# Swap by swap: a nanobody against SRP19

The target is the signal recognition particle 19 kDa protein (SRP19) from a Candidatus Bathyarchaeota archaeon.

Target sequence: MRRRDEIVLWPAYFDLTKTRSQGRRVPKKLAKANPSVDDIAKALQSLNVPHRIVPDAAYPRIPYERKGMILVKKVMPKNKFIKEVAAKIESSRSISGARKT

Starting nanobody, numbered sequentially along the chain: QVQLVESGGGLVQAGGSLRLSCAASRRSLRYAQMAWFRQAPGKEREFVAKINYDGSSTTYGDSVKGRFTISRDKGKNTVYLQMDSLKPEDTAVYYCAAGRWYRPDNGESNFDYWGQGTQVTVSS

A model of the two together, with the target as the first chain:
């Protein structure tokens, strides 16, 4: 069970291919197709945020997908934090994509 | 039950090299940050090196930077410490440590699991 000072980040939160009812929590503009726990973890490392990868965890709304989750120490309201993480994922992806072919 | 087992310690001449290995018993530690610490007689345990879960980020203590290299083998849950240009001051028991949480600082409290240690002795 998750501790009170921890929040969970699920890949579905950031997934362009999911509807909000399926668990996306950011606008499509900030979302990425098929995001991974690695994508989220790299964003968290860049933000200097303590985190723990829990592989193979299943998002309750999509229990047949086991894409894992990330635990993060709570440092701000979850909704604001999710948007900051999403922006970092998108920012890194935009820079990387602009530099490759 | 998690076990970390260090190997590769021994006696070496100053200027020489050693390669330490640390084997982790559980595959779940493939997502752990891994580190090496060392403790010389009469001194506090000191941070040596840290590597994140995929090897993309490494951190070194100032006294070993440029001489030591940490690396990991994700397939076998093994972490290595290549120690080059060894000095008598590097003589210590070297400990492998694993933390399930990635944390930016290098404090001992960030690591949940510890090995028994392996002795490294560097002679003049």
């Amino acid at each position: 069970m998750r501790r009170r000072d921890e929040i969970v980040l699920w890949p579905a939160y950031f997934d362009l291919t999911k509807t909000r009812s399926q668990g996306r929590r950011v606008p499509k503009k900030l979302a990425k197709a098929n995001p991974s726990v690695d994508d989220i973890a790299k964003a968290l490392q860049s933000l200097n945020v303590p985190h723990r990868i829990v592989p193979d965890a299943a998002y309750p709304r999509i229990p047949y997908e086991r894409k894992g989750m990330i635990l993060v120490k709570k440092v701000m309201p979850k909704n604001k934090f999710i948007k900051e993480v999403a922006a970092k994922i998108e920012s890194s992806r935009s820079i990387s994509g602009a530099r490759k072919t | 039950q998690v076990q970390l087992v260090e190997s590769g310690g021994g006696l070496v001449q100053a200027g020489g090299s050693l390669r330490l290995s640390c084997a982790a018993s559980r595959r779940s530690l493939r997502y752990a940050q891994m580190a090496w610490f060392r403790q010389a007689p009469g001194k506090e345990r000191e941070f040596v090196a840290k590597i994140n879960y995929d090897g993309s980020s490494t951190t070194y203590g100032d006294s070993v930077k440029g001489r030591f290299t940490i690396s990991r083998d994700k397939g076998k849950n093994t972490v290595y410490l290549q120690m080059d240009s060894l000095k008598p001051e590097d003589t210590a028991v070297y400990y492998c440590a694993a933390g399930r949480w990635y944390r930016p600082d290098n404090g001992e409290s960030n690591f949940d699991y510890w090995g028994q240690g392996t002795q490294v002795t560097v002679s003049s």

Structures and binding changes alike are computed predictions, not lab measurements.

## W101Y/P104T

Think of W101Y/P104T as a large downgrade to predicted binding. In the starting design, our first template, CDR3's Trp101 lies against target Glu6, Pro50, His51, Arg52, Leu71, Val72 and Lys73, while binder Pro104 meets target Asn48. After the swaps, the nanobody cannot be placed reliably. Tyrosine may be too small for that patch, though losing the rigid proline could also matter.

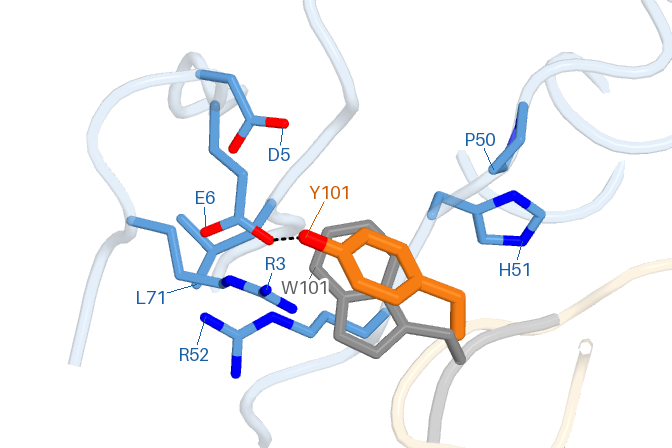
W101Y near target Glu6, Pro50, His51, Arg52 and Leu71, with the old side chain gray, the new one orange and target residues blue. These views use one predicted model apiece and draw its polar contacts as dashes; the description keeps to bonds found in a majority of the models.

## N52L/R103K

If N52L/R103K is tested, it is expected to come out level with the template. In CDR2, Asn52 hydrogen-bonds to target Gln45, whereas leucine only rests against it. In CDR3, Arg103 sits near the target's similarly positive Lys73, whereas lysine grazes target Pro50. Binder Asp54 also loses its salt bridge to target Lys42. Small gains and losses may cancel, and neither swap is kept.

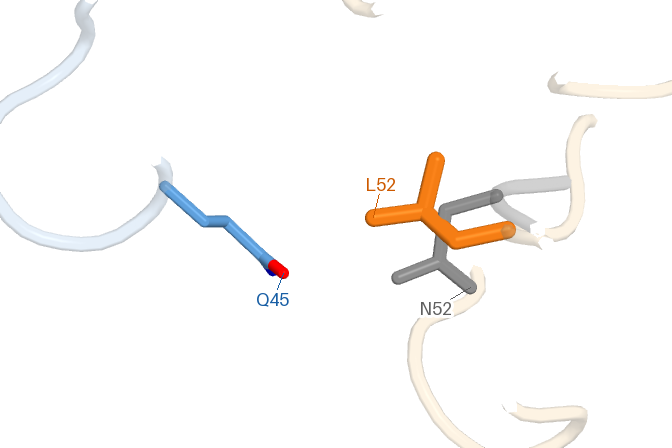
N52L beside target Gln45.

## Y53H

With Y53H in place, the nanobody is predicted to bind better. CDR2's Tyr53 leans on target Ala41 and Ile53. Histidine keeps the latter contact and adds a hydrogen bond to target Asp38, on a helix. Binder Ser57 gains one to target Gln45, although the bridge from binder Asp54 to target Lys42 goes. The new bonds plausibly outweigh that loss, and this design becomes the template.

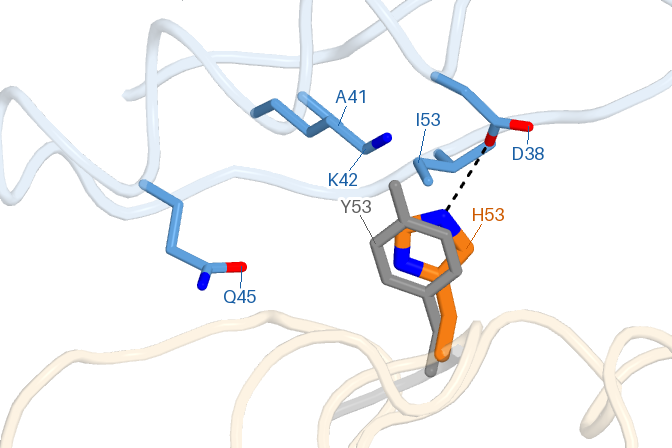
Y53H among target Asp38, Ala41, Lys42, Gln45 and Ile53.

## R100S/Y102W

Think of R100S/Y102W as an upgrade to predicted binding. Binder Ser100 still touches target Arg52, without arginine's opposing positive charge. Binder Trp102 keeps tyrosine's contacts with target Gln45 and His51, including a backbone-to-backbone hydrogen bond with the histidine, and its larger ring also reaches target Asn48 and Val49. Binder Ser57 loses its bond to target Gln45.

Either less repulsion or broader packing could explain the gain. Both CDR3 swaps join the template.

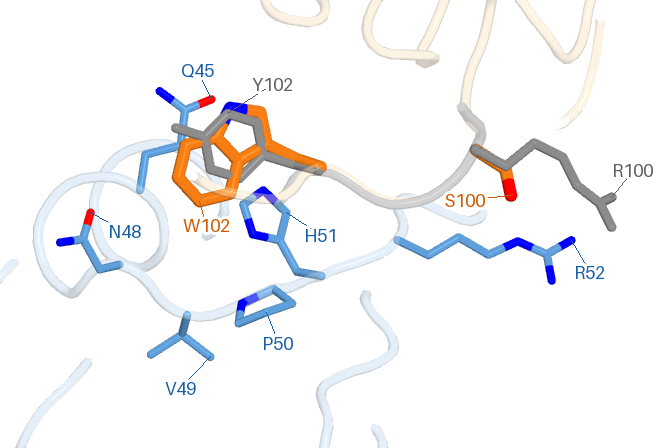
Y102W and R100S with target Gln45, Asn48, Val49, His51 and Arg52.

## H53Y/R103Y

If H53Y/R103Y is tested, the prediction is that it comes out ahead of the template. The binder's restored Tyr53 keeps histidine's hydrogen bond to target Asp38 and its contact with target Ile53, and also presses against that aspartate. Binder Arg103 only brushes target Pro50 and Lys73, while Tyr103 settles onto the proline.

An uncharged ring should suit a proline near a lysine, but the two swaps' effects cannot be separated. Both carry forward.

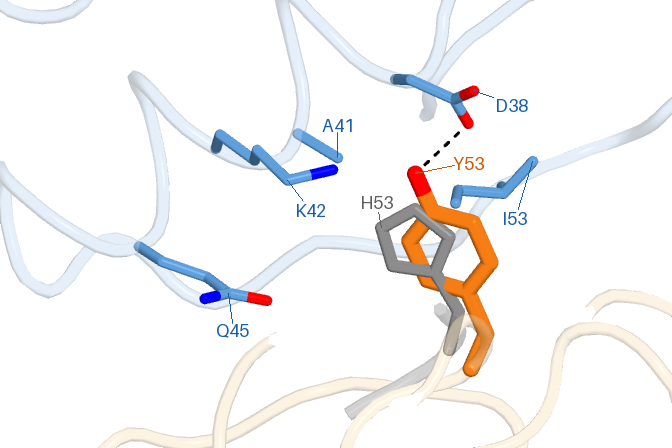
H53Y among target Asp38, Ala41, Lys42, Gln45 and Ile53.

## N52Y/W102Y

With N52Y/W102Y in place, predicted binding stays about the same. Binder Tyr52 trades asparagine's hydrogen bond to target Gln45 for packing against target Ala41, Gln45 and His51, plus hydrogen bonds to that alanine's backbone and to the histidine. Binder Tyr102 gives up tryptophan's reach to target Asn48 and Val49. The gain in CDR2 may offset the loss in CDR3, and the template stands.

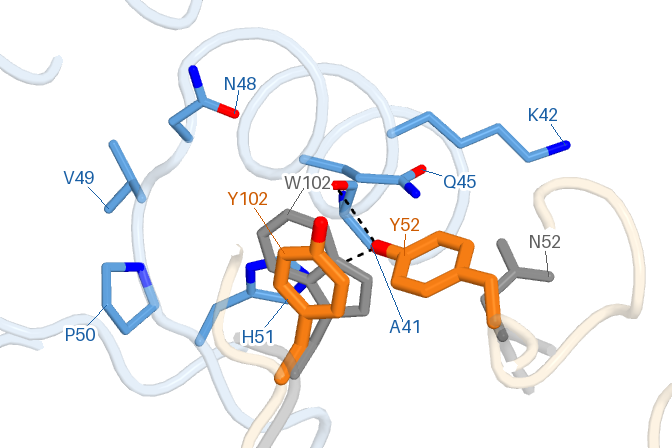
W102Y and N52Y with target Ala41, Gln45, Asn48, Val49 and His51.

## S100R

Think of S100R as a neutral swap for modelled binding. Both side chains touch target Arg52, and bringing back the like charge carries no evident cost. This suggests that Y102W drove the earlier R100S/Y102W gain, although the template has changed since. Ser100 stays.

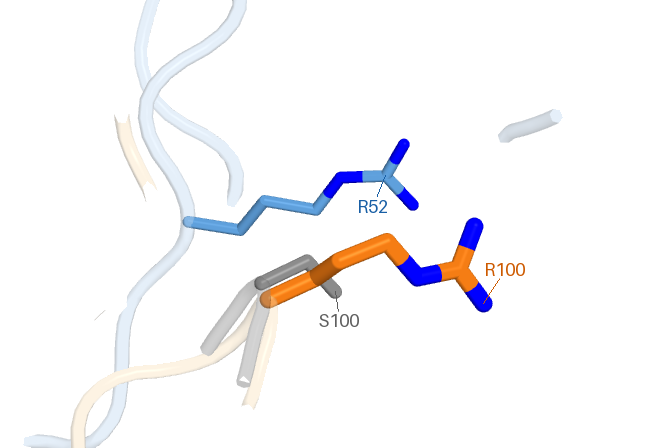
S100R beside target Arg52.

## S56R/W102Y

If S56R/W102Y is tested, it is expected to fall behind the template. CDR2's Ser56 skims target Lys42, and arginine puts a positive charge beside that lysine. Binder Tyr102 again misses target Asn48 and Val49. The template's salt bridges from binder Asp54 to target Lys42 and from framework Lys74 to target Asp38 also disappear. Repulsion and reduced packing may both contribute, and the swaps are dropped.

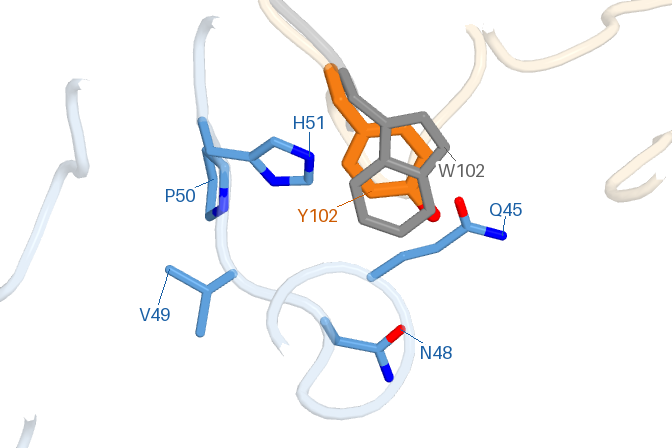
W102Y with target Gln45, Asn48, Val49, Pro50 and His51.

## Y53V/Y103F

With Y53V/Y103F in place, the nanobody is predicted to bind far worse. Binder Val53 still touches target Ile53 but loses tyrosine's packing and hydrogen bond with target Asp38, whose bridge to binder Lys74 also goes. Binder Phe103 rests on target Pro50 as tyrosine does. That makes the short, nonpolar valine the likelier cause, though it is not tested alone. Neither swap is kept.

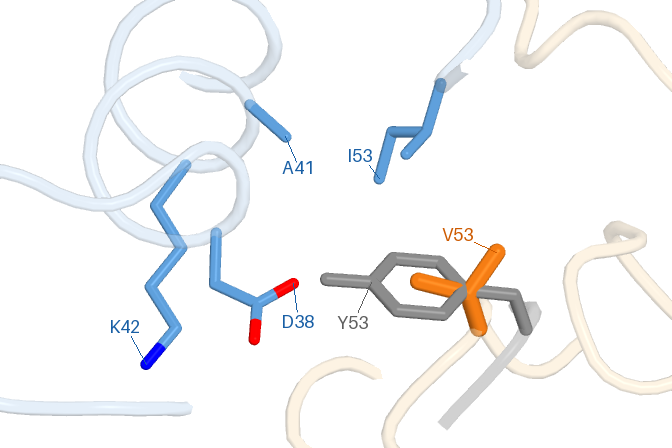
Y53V near target Asp38, Ala41, Lys42 and Ile53.

## R30S

Think of R30S as neutral for predicted binding. CDR1's Arg30 forms a salt bridge with Asp56 in a target loop, while serine makes no lasting contact. The bridge seems to add little, perhaps because water competes for both charges. The template keeps Arg30.

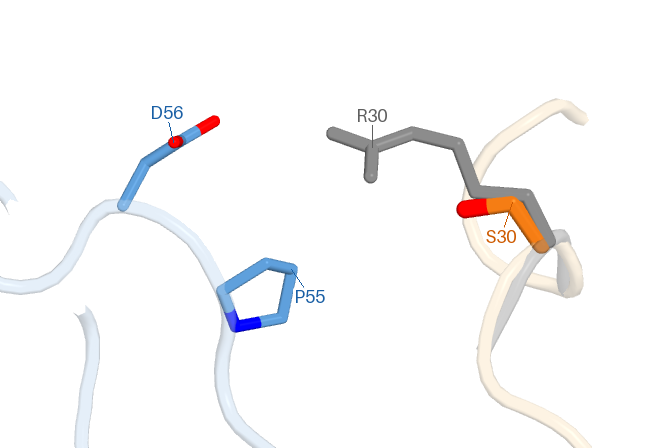
R30S near target Pro55 and Asp56.

## Y31H/S56G

If Y31H/S56G is tested, it is predicted to trail the template. In CDR1, His31 touches target Ile53 and Pro55 as tyrosine does, while binder Gly56 loses serine's faint contact with target Lys42.

The bigger change is indirect: binder Tyr53 leaves target Asp38 to lie against target Ala41 and hydrogen-bond with target Gln45 and His51. Binder Lys74 loses that aspartate too. A smaller ring or a more flexible CDR2 might cause this rearrangement. The template is unchanged.

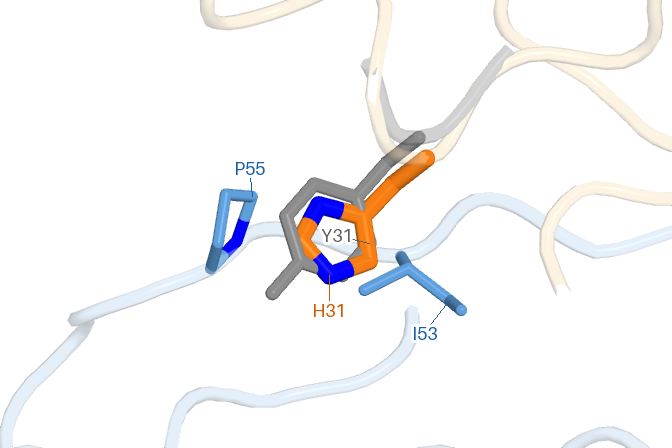
Y31H beside target Ile53 and Pro55.

## W102Y/P104Y

With W102Y/P104Y in place, computed binding is much worse. Binder Tyr102 holds on to target His51 but loses target Gln45, Asn48 and Val49. Binder Tyr104 touches target Asn48, as proline does. In CDR2, Asn52 loses its bond to target Gln45, and Tyr53 stops packing against target Asp38. The drop exceeds those of the other W102Y designs, hinting that proline helps shape CDR3. Both swaps are dropped.

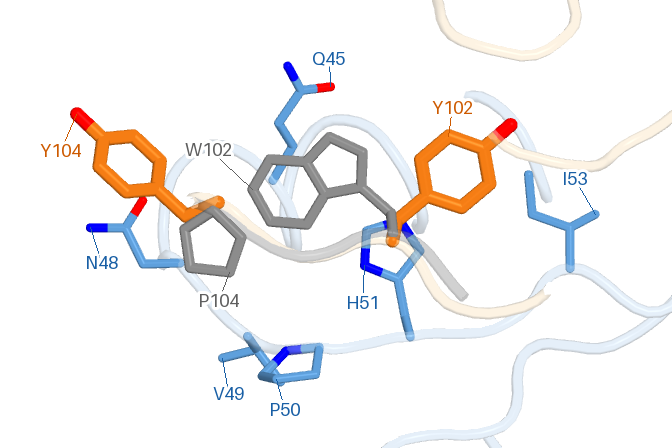
W102Y and P104Y with target Gln45, Asn48, Val49 and His51.

## Y31L/Y53I

Think of Y31L/Y53I as a downgrade to predicted binding. Binder Tyr31 covers target Ile53 and Pro55, and binder Tyr53 spans target Asp38 and Ile53. Neither replacement keeps a stable contact. Binder Arg30 now leans on target Pro55, but binder Lys74 loses target Asp38. Hydrophobicity alone seems a poor substitute for the rings' reach, and both tyrosines stay.

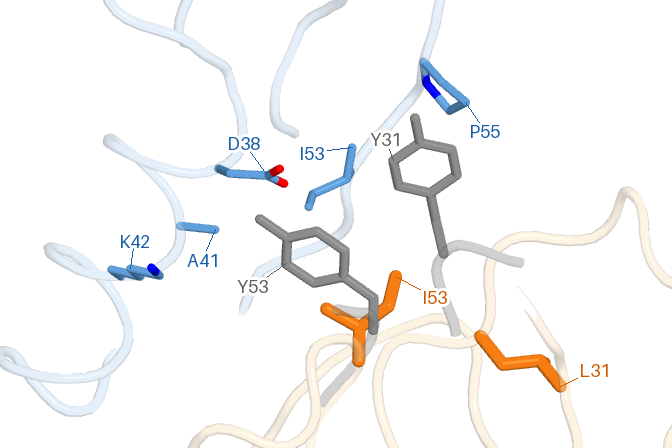
Y53I and Y31L near target Asp38, Ile53 and Pro55.

## W101Y/W102D

If W101Y/W102D is tested, it is expected to land far behind the template. The binder's paired tryptophans cover the target strand at His51 and Arg52 and much of its surroundings, and without them no trustworthy binding arrangement emerges. W101Y appears in both designs with this result, which casts suspicion on it, though a small, charged aspartate could be damaging by itself. The template stands.

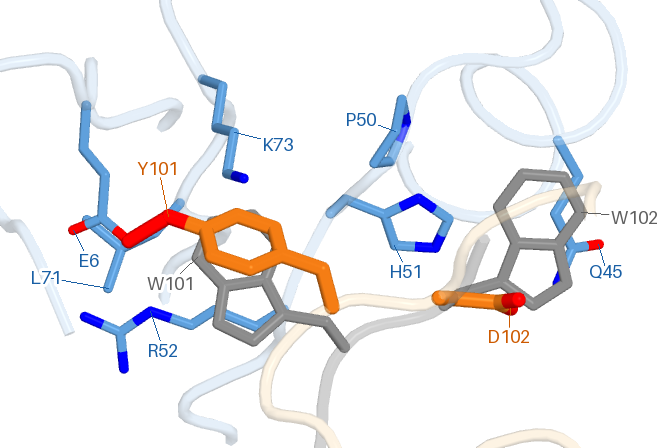
W101Y and W102D near target Glu6, Gln45, His51, Arg52, Leu71 and Lys73.

## N52Y/Y53K

With N52Y/Y53K in place, the nanobody is predicted to bind about as well. Binder Tyr52 replaces the hydrogen bond to target Gln45 with one to target His51 and lies against both. Binder Lys53 keeps touching target Ile53 and engages target Asp38 through a salt bridge. This may compensate for the bridges lost by binder Asp54 and Lys74, and it suggests binder position 53 need not be aromatic. Neither swap is adopted.

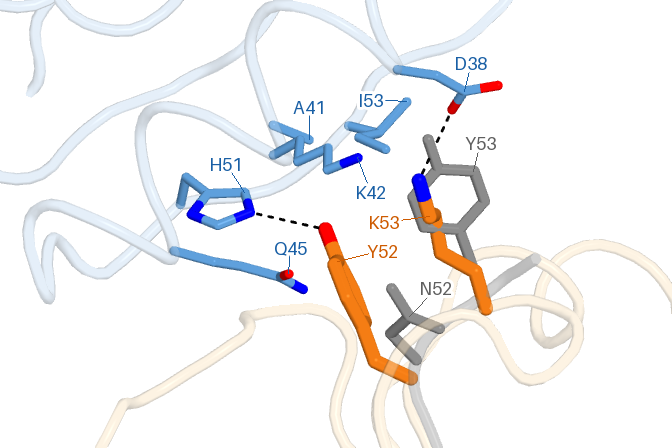
Y53K and N52Y with target Asp38, Gln45, His51 and Ile53.

## W102L

Think of W102L as a large downgrade to modelled binding. Leucine keeps the backbone bond and packing with target His51 and picks up target Ile53, but loses target Gln45, Asn48 and Val49. The salt bridges from binder Asp54 and Lys74 vanish too. This lone swap shows that the side chain matters to the prediction, probably through its broad, flat surface. Trp102 stays.

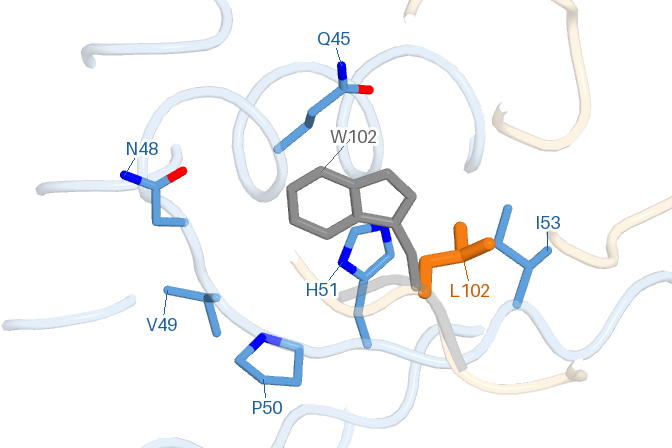
W102L with target Gln45, Asn48, Val49, His51 and Ile53.

## R100S/Y102W/R103Y: the net change

The best design is the template reached with H53Y/R103Y. It differs from the start by R100S/Y102W/R103Y, has a confidently modelled interface and is predicted to bind far better.

Final sequence: QVQLVESGGGLVQAGGSLRLSCAASRRSLRYAQMAWFRQAPGKEREFVAKINYDGSSTTYGDSVKGRFTISRDKGKNTVYLQMDSLKPEDTAVYYCAAGSWWYPDNGESNFDYWGQGTQVTVSS

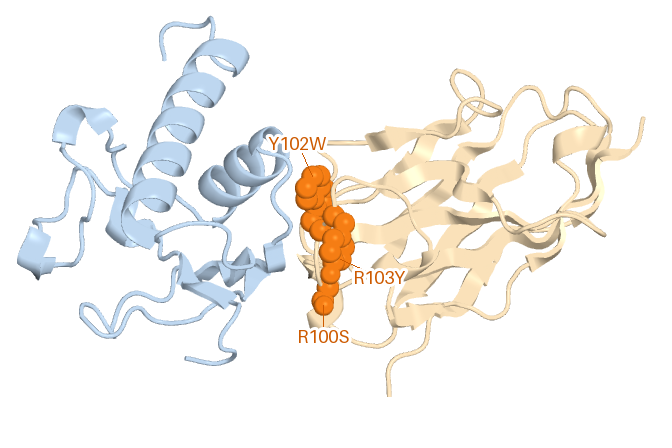
The whole final complex, with the target pale blue, the binder pale orange and the side chains that differ from the start as orange spheres.

## What this target wants

The predictions favor a CDR3 built around Trp101 and Trp102, whose broad rings surround target His51. They also favor keeping binder Pro104 and, less certainly, an uncharged ring at 103 against target Pro50.

In CDR2, position 53 does best with a side chain that touches target Ile53 while offering target Asp38 a hydrogen bond or positive charge. Binder Tyr31 looks worth keeping, though it is never changed alone. Binder positions 30 and 100 tolerate serine or arginine, and 52 appears adaptable.

The predictions argue against shrinking either tryptophan without making up the contacts elsewhere, against aliphatic side chains at binder position 53 and, tentatively, against positive charge beside target Lys42.